Shaping a nanobody against a Clostridium recombinase family protein

The surface this nanobody covers spans helices, a strand and loops of a Clostridium recombinase family protein, mixing aromatic and aliphatic side chains with polar ones. All structures and binding effects here are computed estimates that no experiment has tested.

Target: MNLTLLTTSNTSNDLAVIYTKLSFDKTKNLKTHFEDCKKCLNYTHLKLFKIYNDDSISKDTSLYSRIEFSKLINDAKMGKFSTIIVPSIDRLTRNYNEYLNLKLLLKKLNIKLIVANLYF

Starting nanobody: QVQLVESGGGLVQAGGSLRLSCAASGYLPSIFQIGWFRQAPGKEREGVAAMDWRSGSTLYADSVKGRFTISRDKGKNTVYLQMDSLKPEDTATYYCAAELIEGFGVEGDQWGQGTQVTVSS

Predicted complex (target, then binder):
Amino acid sequence: MNLTLLTTSNTSNDLAVIYTKLSFDKTKNLKTHFEDCKKCLNYTHLKLFKIYNDDSISKDTSLYSRIEFSKLINDAKMGKFSTIIVPSIDRLTRNYNEYLNLKLLLKKLNIKLIVANLYF
Amino acid sequence: QVQLVESGGGLVQAGGSLRLSCAASGYLPSIFQIGWFRQAPGKEREGVAAMDWRSGSTLYADSVKGRFTISRDKGKNTVYLQMDSLKPEDTATYYCAAELIEGFGVEGDQWGQGTQVTVSS
Repeated sequence: MNLTLLTTSNTSNDLAVIYTKLSFDKTKNLKTHFEDCKKCLNYTHLKLFKIYNDDSISKDTSLYSRIEFSKLINDAKMGKFSTIIVPSIDRLTRNYNEYLNLKLLLKKLNIKLIVANLYF
Repeated sequence: QVQLVESGGGLVQAGGSLRLSCAASGYLPSIFQIGWFRQAPGKEREGVAAMDWRSGSTLYADSVKGRFTISRDKGKNTVYLQMDSLKPEDTATYYCAAELIEGFGVEGDQWGQGTQVTVSS
């Protein structure tokens, strides 16, 4: 039974996740954020593994204390996907220490970060 | 290619203020984020503040939040770091740095030469 070896080599390399965080923002269209992330999937030919959405609004909640983001990091450490797509950096964090520490972790895990608002 | 040139460093007394400038030139559409790092002698380099190039959204390190402000002059392609309420522990070489877009990722970087900030008591 070697069919798995022929068809599943590097299967996580084609998998991406979308992370979103709802916040109060009178000028933003939440639907547009998800559409921009979907466009990234289409242009990169990545397959969606999971969507993680933290729906807390306006607290200075630490990035790693968020329920859905914590699940995302655990799945990343288990090798379940290779790419994280976010609408913008401010949906991740406004704390530079948190952002930089995340970038280091993703580099160690060989996980790519795509920021959708750079392209759309 | 992107080039970054810092200016505005110097000697200032504790409690004083100083403004650093970082002028960006070259292929500016490749810039994702531009900001400031600092390194004091014998210490590891640390991030200070950054700004998303397109959106203008800002990020701050905990150690400078409320005292430092990053801003931008769109007409001059220049990012500023306003440093208020300076302390001796803010003494460091300050570097302007950019994260660059590479394909559908943010994997490149470019650094300036650094400018010295010294805060005396």

Numbering is sequential along each chain, not by an antibody scheme. Mutations are always in the binder, and the residues they touch are the target's. Each design modifies, and is compared with, the incumbent, the best design so far.

Q: Binder Q33 grazes target Y96 and Y99, A50 packs against Y96, and G103 and V106 make backbone hydrogen bonds to Y119 and K103. Does Q33W/A50L/G103Y/V106D change the predicted hold?

A: Yes, it is predicted to be far weaker, with no reliable pose. Larger side chains may crowd target Y96, but no single mutation can be blamed.

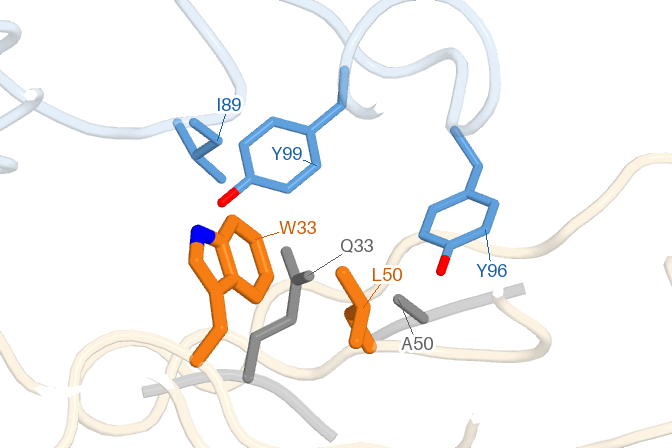
Q33W and A50L near target I89, Y96 and Y99, with old side chains gray, new ones orange and target residues blue. Dashes in these pictures mark polar contacts in a single prediction; the description keeps to bonds found in a majority of the models.

Q: What is expected of F32E/R54P/L59I/F104W? Binder F32 rests on target I89, V115 and L118, R54 skims N117 through F120, L59 covers I89, T93 through Y96 and Y99, and F104 meets Y43, T44, I114 and Y119.

A: Binding is expected to diminish sharply, and the binder cannot be placed confidently. A charge at 32, facing hydrophobic partners, is one plausible cause.

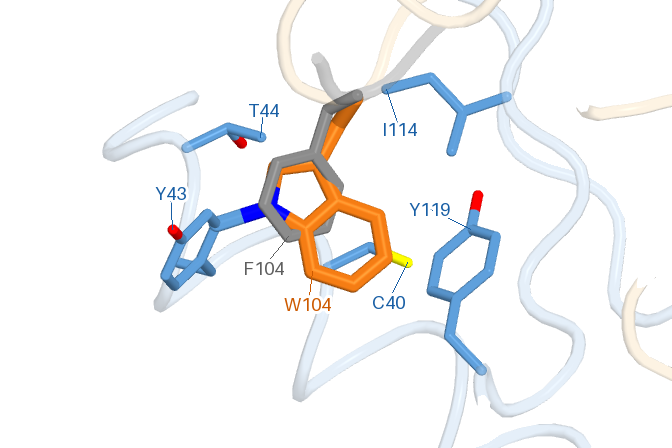
F104W with target C40, Y43, T44, I114 and Y119.

Q: Binder D52 brushes target I89, L59 lies between I89 and Y96, and G103 and G105 make backbone hydrogen bonds to Y119. Is D52T/L59E/G103W/G105N predicted to bind better?

A: No, far worse, and no convincing pose emerges. Burying glutamate at 59 could be costly, though it is not tested alone.

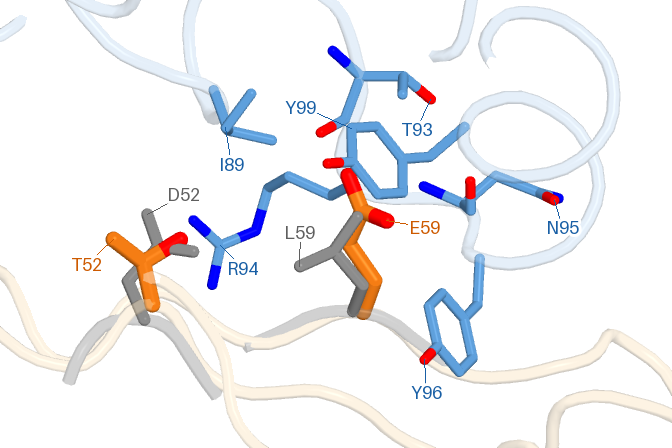
L59E and D52T, overlaid on the earlier pose, near target I89, R94, Y96 and Y99.

Q: Binder F32 in CDR1 sits against target I89, V115 and L118. Does swapping in F32L alter the hold?

A: Not really; the prediction is about the same, and the incumbent stays. Leucine reaches the same partners, suggesting that this hydrophobic patch needs no aromatic ring.

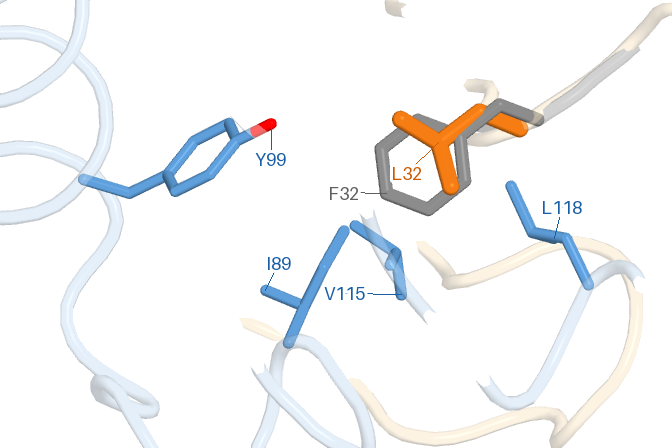
F32L with target I89, Y99, V115 and L118.

Q: Binder R54 in CDR2 only skims target N117 through F120. What is the expected effect of R54F?

A: Binding is expected to fall steeply. Phenylalanine finds no lasting partner, and binder D62 loses its backbone hydrogen bond to target N97. These small changes do not explain so large a drop.

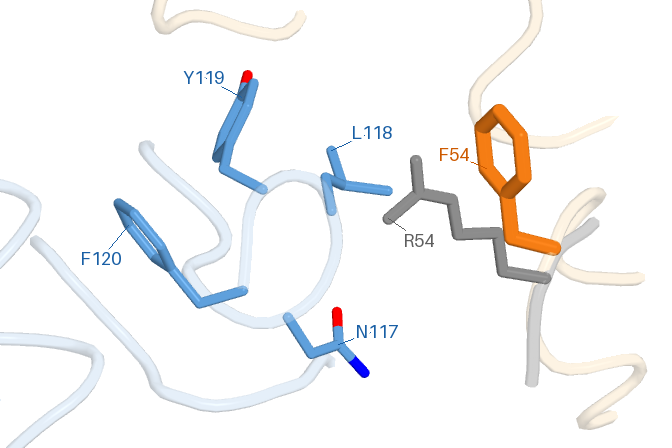
R54F beside target N117, L118, Y119 and F120.

Q: Binder L59 in CDR2 nestles among target I89, T93 through Y96 and Y99. Is L59H predicted to be the better binder?

A: No, it is predicted to be much worse and has no dependable pose. A rigid, polar ring probably fits poorly where leucine packs.

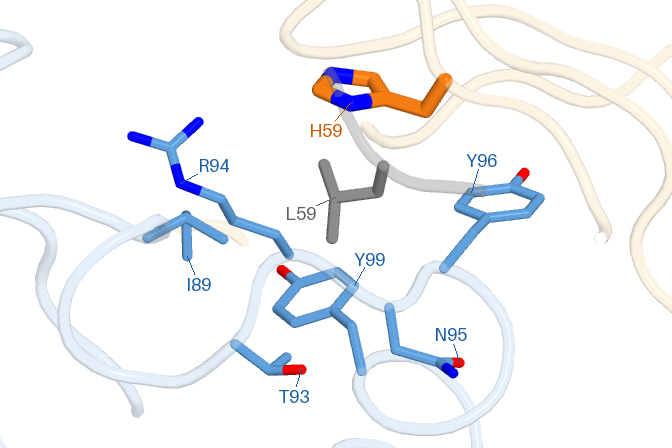
L59H among target I89, T93, R94, N95, Y96 and Y99.

Q: Binder D52 and E107 graze target I89 and K112, F104 lies on Y43, T44, I114 and Y119, and G105 hydrogen-bonds to Y119. Does D52L/F104L/G105V/E107S hold on differently?

A: The modelled hold is much the same, so the incumbent remains. Binder L52 packs against target I89, L104 loses T44, and S107 has no steady partner. Binder V105 trades Y119 for K112 and I114, while V106 pairs backbones with target L113. Gains and losses may cancel.

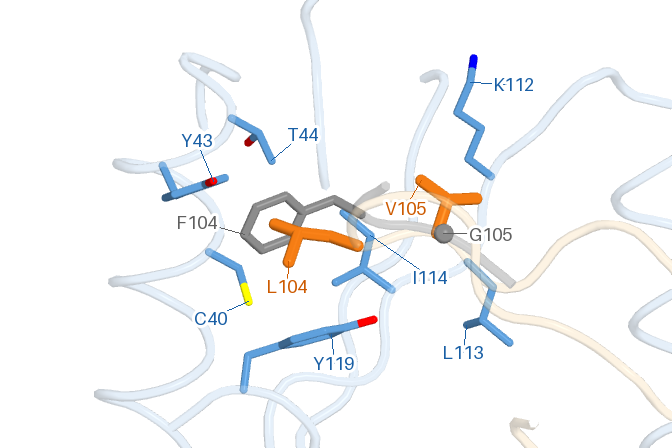
F104L and G105V with target Y43, K112, L113, I114 and Y119.

Q: Binder D109 in CDR3 has no stable contact with the target. What should we expect from D109F?

A: It is expected to enhance binding and becomes the incumbent. The ring only brushes target Y96 and L100, and binder D62 loses its bond to target N97. Removing a charge beside a hydrophobic surface may matter more than these light contacts.

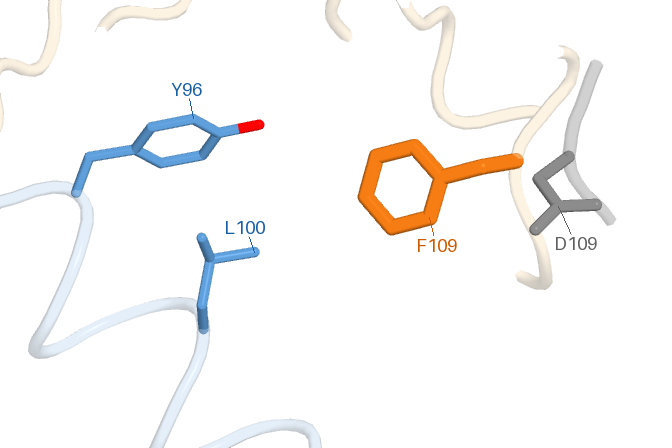
D109F near target Y96 and L100.

Q: Binder F32 touches target I89, V115 and L118, A50 faces Y96, and G103 and G105 hydrogen-bond to Y119. Is F32Y/A50W/G103Y/G105S predicted to do better?

A: No, far worse, without a trustworthy pose. Both designs that enlarge A50 fare badly, hinting at little room, but both also carry G103Y.

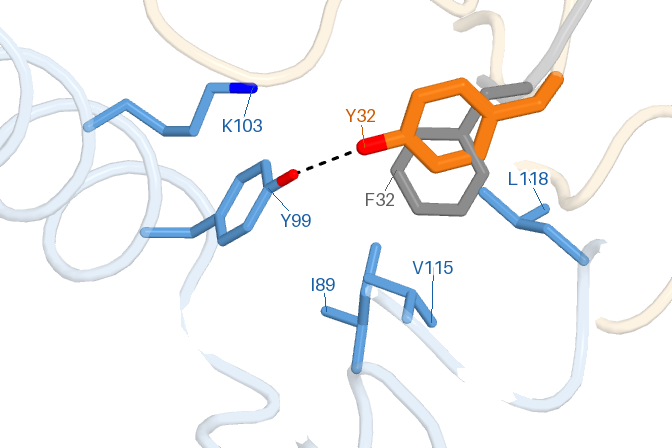
F32Y with target I89, Y99, K103, V115 and L118.

Q: Binder Q33 grazes target I89, Y96 and Y99, while E99 hydrogen-bonds to Y99 and forms a salt bridge with K103. Binder I101 rests on target L118 and Y119, and G105 bonds to Y119. Does Q33M/E99G/I101T/G105V change the hold?

A: Yes, the predicted hold weakens greatly, leaving no credible pose. Glycine cannot supply the salt bridge, a likely but unproven cause.

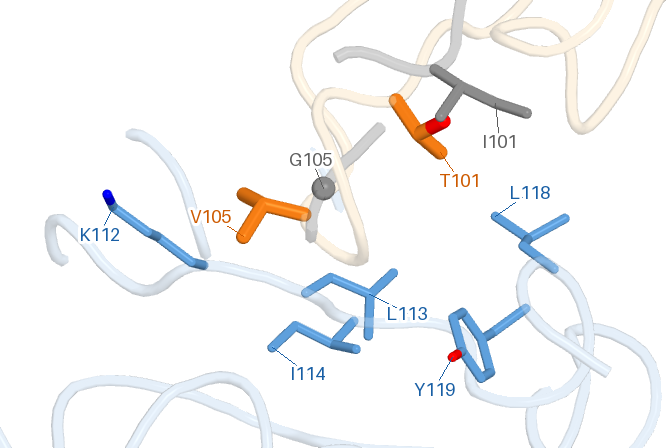
G105V and I101T near target K112, L113, I114, L118 and Y119.

Q: What is expected of F32L/Q33I/F104Y/F109V? Binder F32 meets target I89, V115 and L118, Q33 lightly touches I89, Y96 and Y99, F104 covers Y43, T44, I114 and Y119, and F109 brushes Y96 and L100.

A: No real effect on binding is expected, and the incumbent stands. Binder L32 and Y104 keep the same partners, I33 settles against target I89 and Y99, and V109 loses touch. Better packing at 33 may offset that loss.

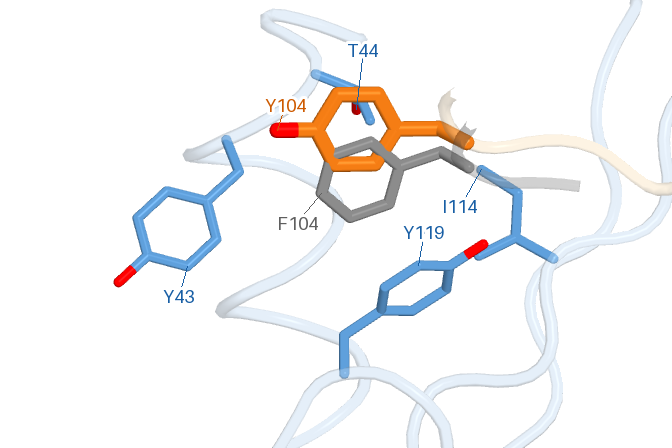
F104Y with target Y43, T44, I114 and Y119.

Q: Binder I101 contacts target L118 and Y119, G103 bonds to Y119, F104 fills the patch around Y43 and I114, and F109 grazes Y96 and L100. Is I101L/G103N/F104L/F109W predicted to be better?

A: No, it is predicted to be far worse. Binder W109 packs against target L100, but L101 keeps only L118, N103 loses contact, and L104 leaves Y43 and I114. Since F104L is tolerated in an earlier design, the combination probably displaces CDR3.

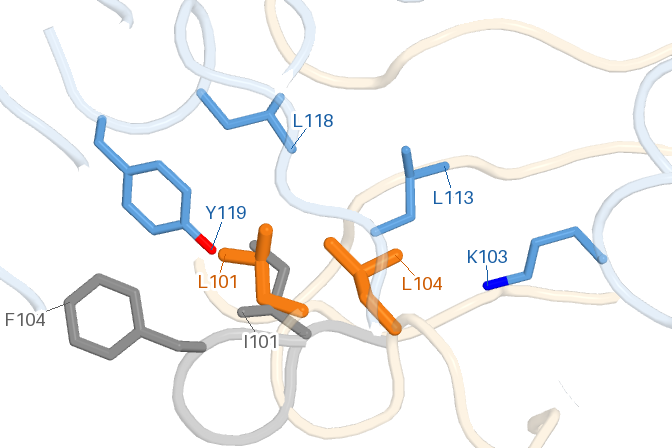
F104L and I101L, with the old binder overlaid on the new pose, near target K103, L113, L118 and Y119.

Q: Binder F32 lies on target I89, V115 and L118, L59 on I89, R94 through Y96 and Y99, and F104 on Y43, T44, I114 and Y119, while G105 bonds to Y119. Does F32L/L59M/F104W/G105V hold on differently?

A: Yes, it is predicted to hold better and becomes the incumbent. Binder L32 and M59 keep most of their partners. Binder W104 gives up target T44, adds C40, A116 and F120, and pairs backbones with V115. Binder V105 packs against target K112 and I114, and V106 pairs with L113. Fuller packing along the strand probably helps, though no mutation earns sole credit, and F104W also appears in a much poorer design.

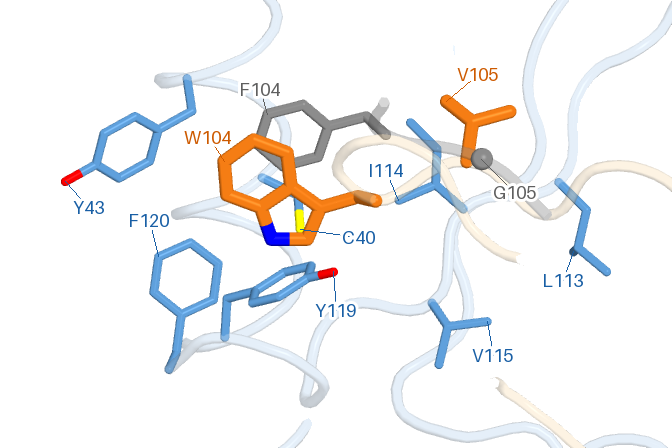
F104W and G105V with target C40, Y43, I114, V115, Y119 and F120.

Q: Binder M59 touches target I89, R94, Y96 and Y99, E99 engages Y99 and K103, I101 meets L118, and W104 stretches from C40 to F120. What is expected of M59L/E99G/I101T/W104G?

A: Binding is expected to diminish greatly. Binder L59 and T101 still pack, but G99 loses its partners and G104 keeps only the backbone bond to target V115. Losing both salt bridge and aromatic packing is the likely reason.

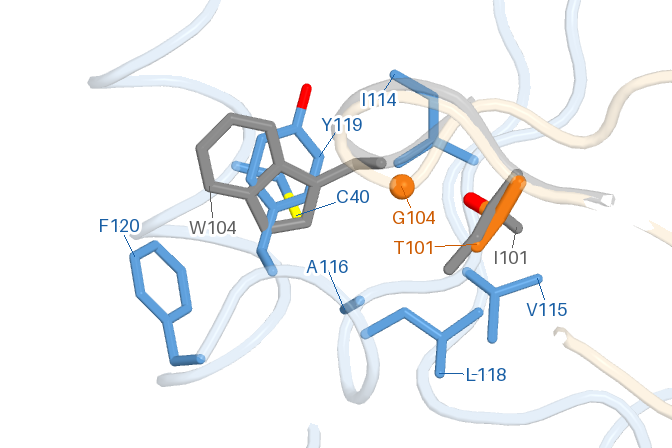
W104G and I101T near target C40, I114, V115, L118, Y119 and F120.

Q: Binder G103 makes a backbone hydrogen bond to target Y119. Is G103F predicted to be the better binder?

A: No, it is predicted to be comparable, and the incumbent stays. Phenylalanine makes no lasting contact, while binder I101 gains target V115. Bulk at 103 therefore seems tolerable here and need not explain the earlier losses.

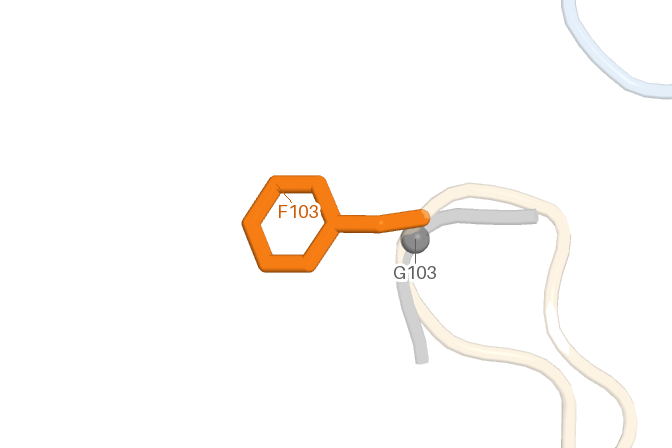
G103F, with no target residue close enough to draw.

The best design overall is F32L/L59M/F104W/G105V/D109F, predicted to bind far better than the start, with a confidently modelled interface.

Final nanobody: QVQLVESGGGLVQAGGSLRLSCAASGYLPSILQIGWFRQAPGKEREGVAAMDWRSGSTMYADSVKGRFTISRDKGKNTVYLQMDSLKPEDTATYYCAAELIEGWVVEGFQWGQGTQVTVSS

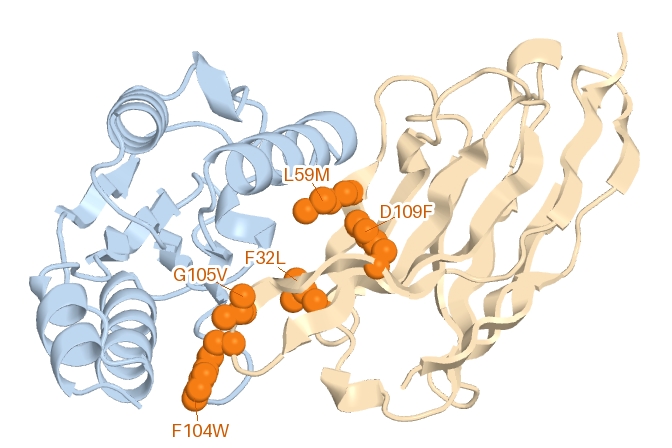
The final complex, with the target pale blue, the binder pale orange and side chains that differ from the start as orange spheres.

The predictions favor a large aromatic at binder 104, against target Y43, I114 and Y119, together with valine at 105 and backbone pairing along the target strand. They favor leucine or methionine at binder 59, leucine or phenylalanine at 32, and phenylalanine over aspartate at 109, near target L100. Binder E99 retains its salt bridge to target K103, I101 covers target L118, and framework F37, Y60 and D62, never varied, hold the target region from R94 to L100.

The clearest mutations to avoid are R54F and L59H, each predicted to be very damaging alone. Charges at binder 32 or 59, bulk at 50 and glycine at 99 or 104 also look unfavorable, though that evidence comes only from combined mutations.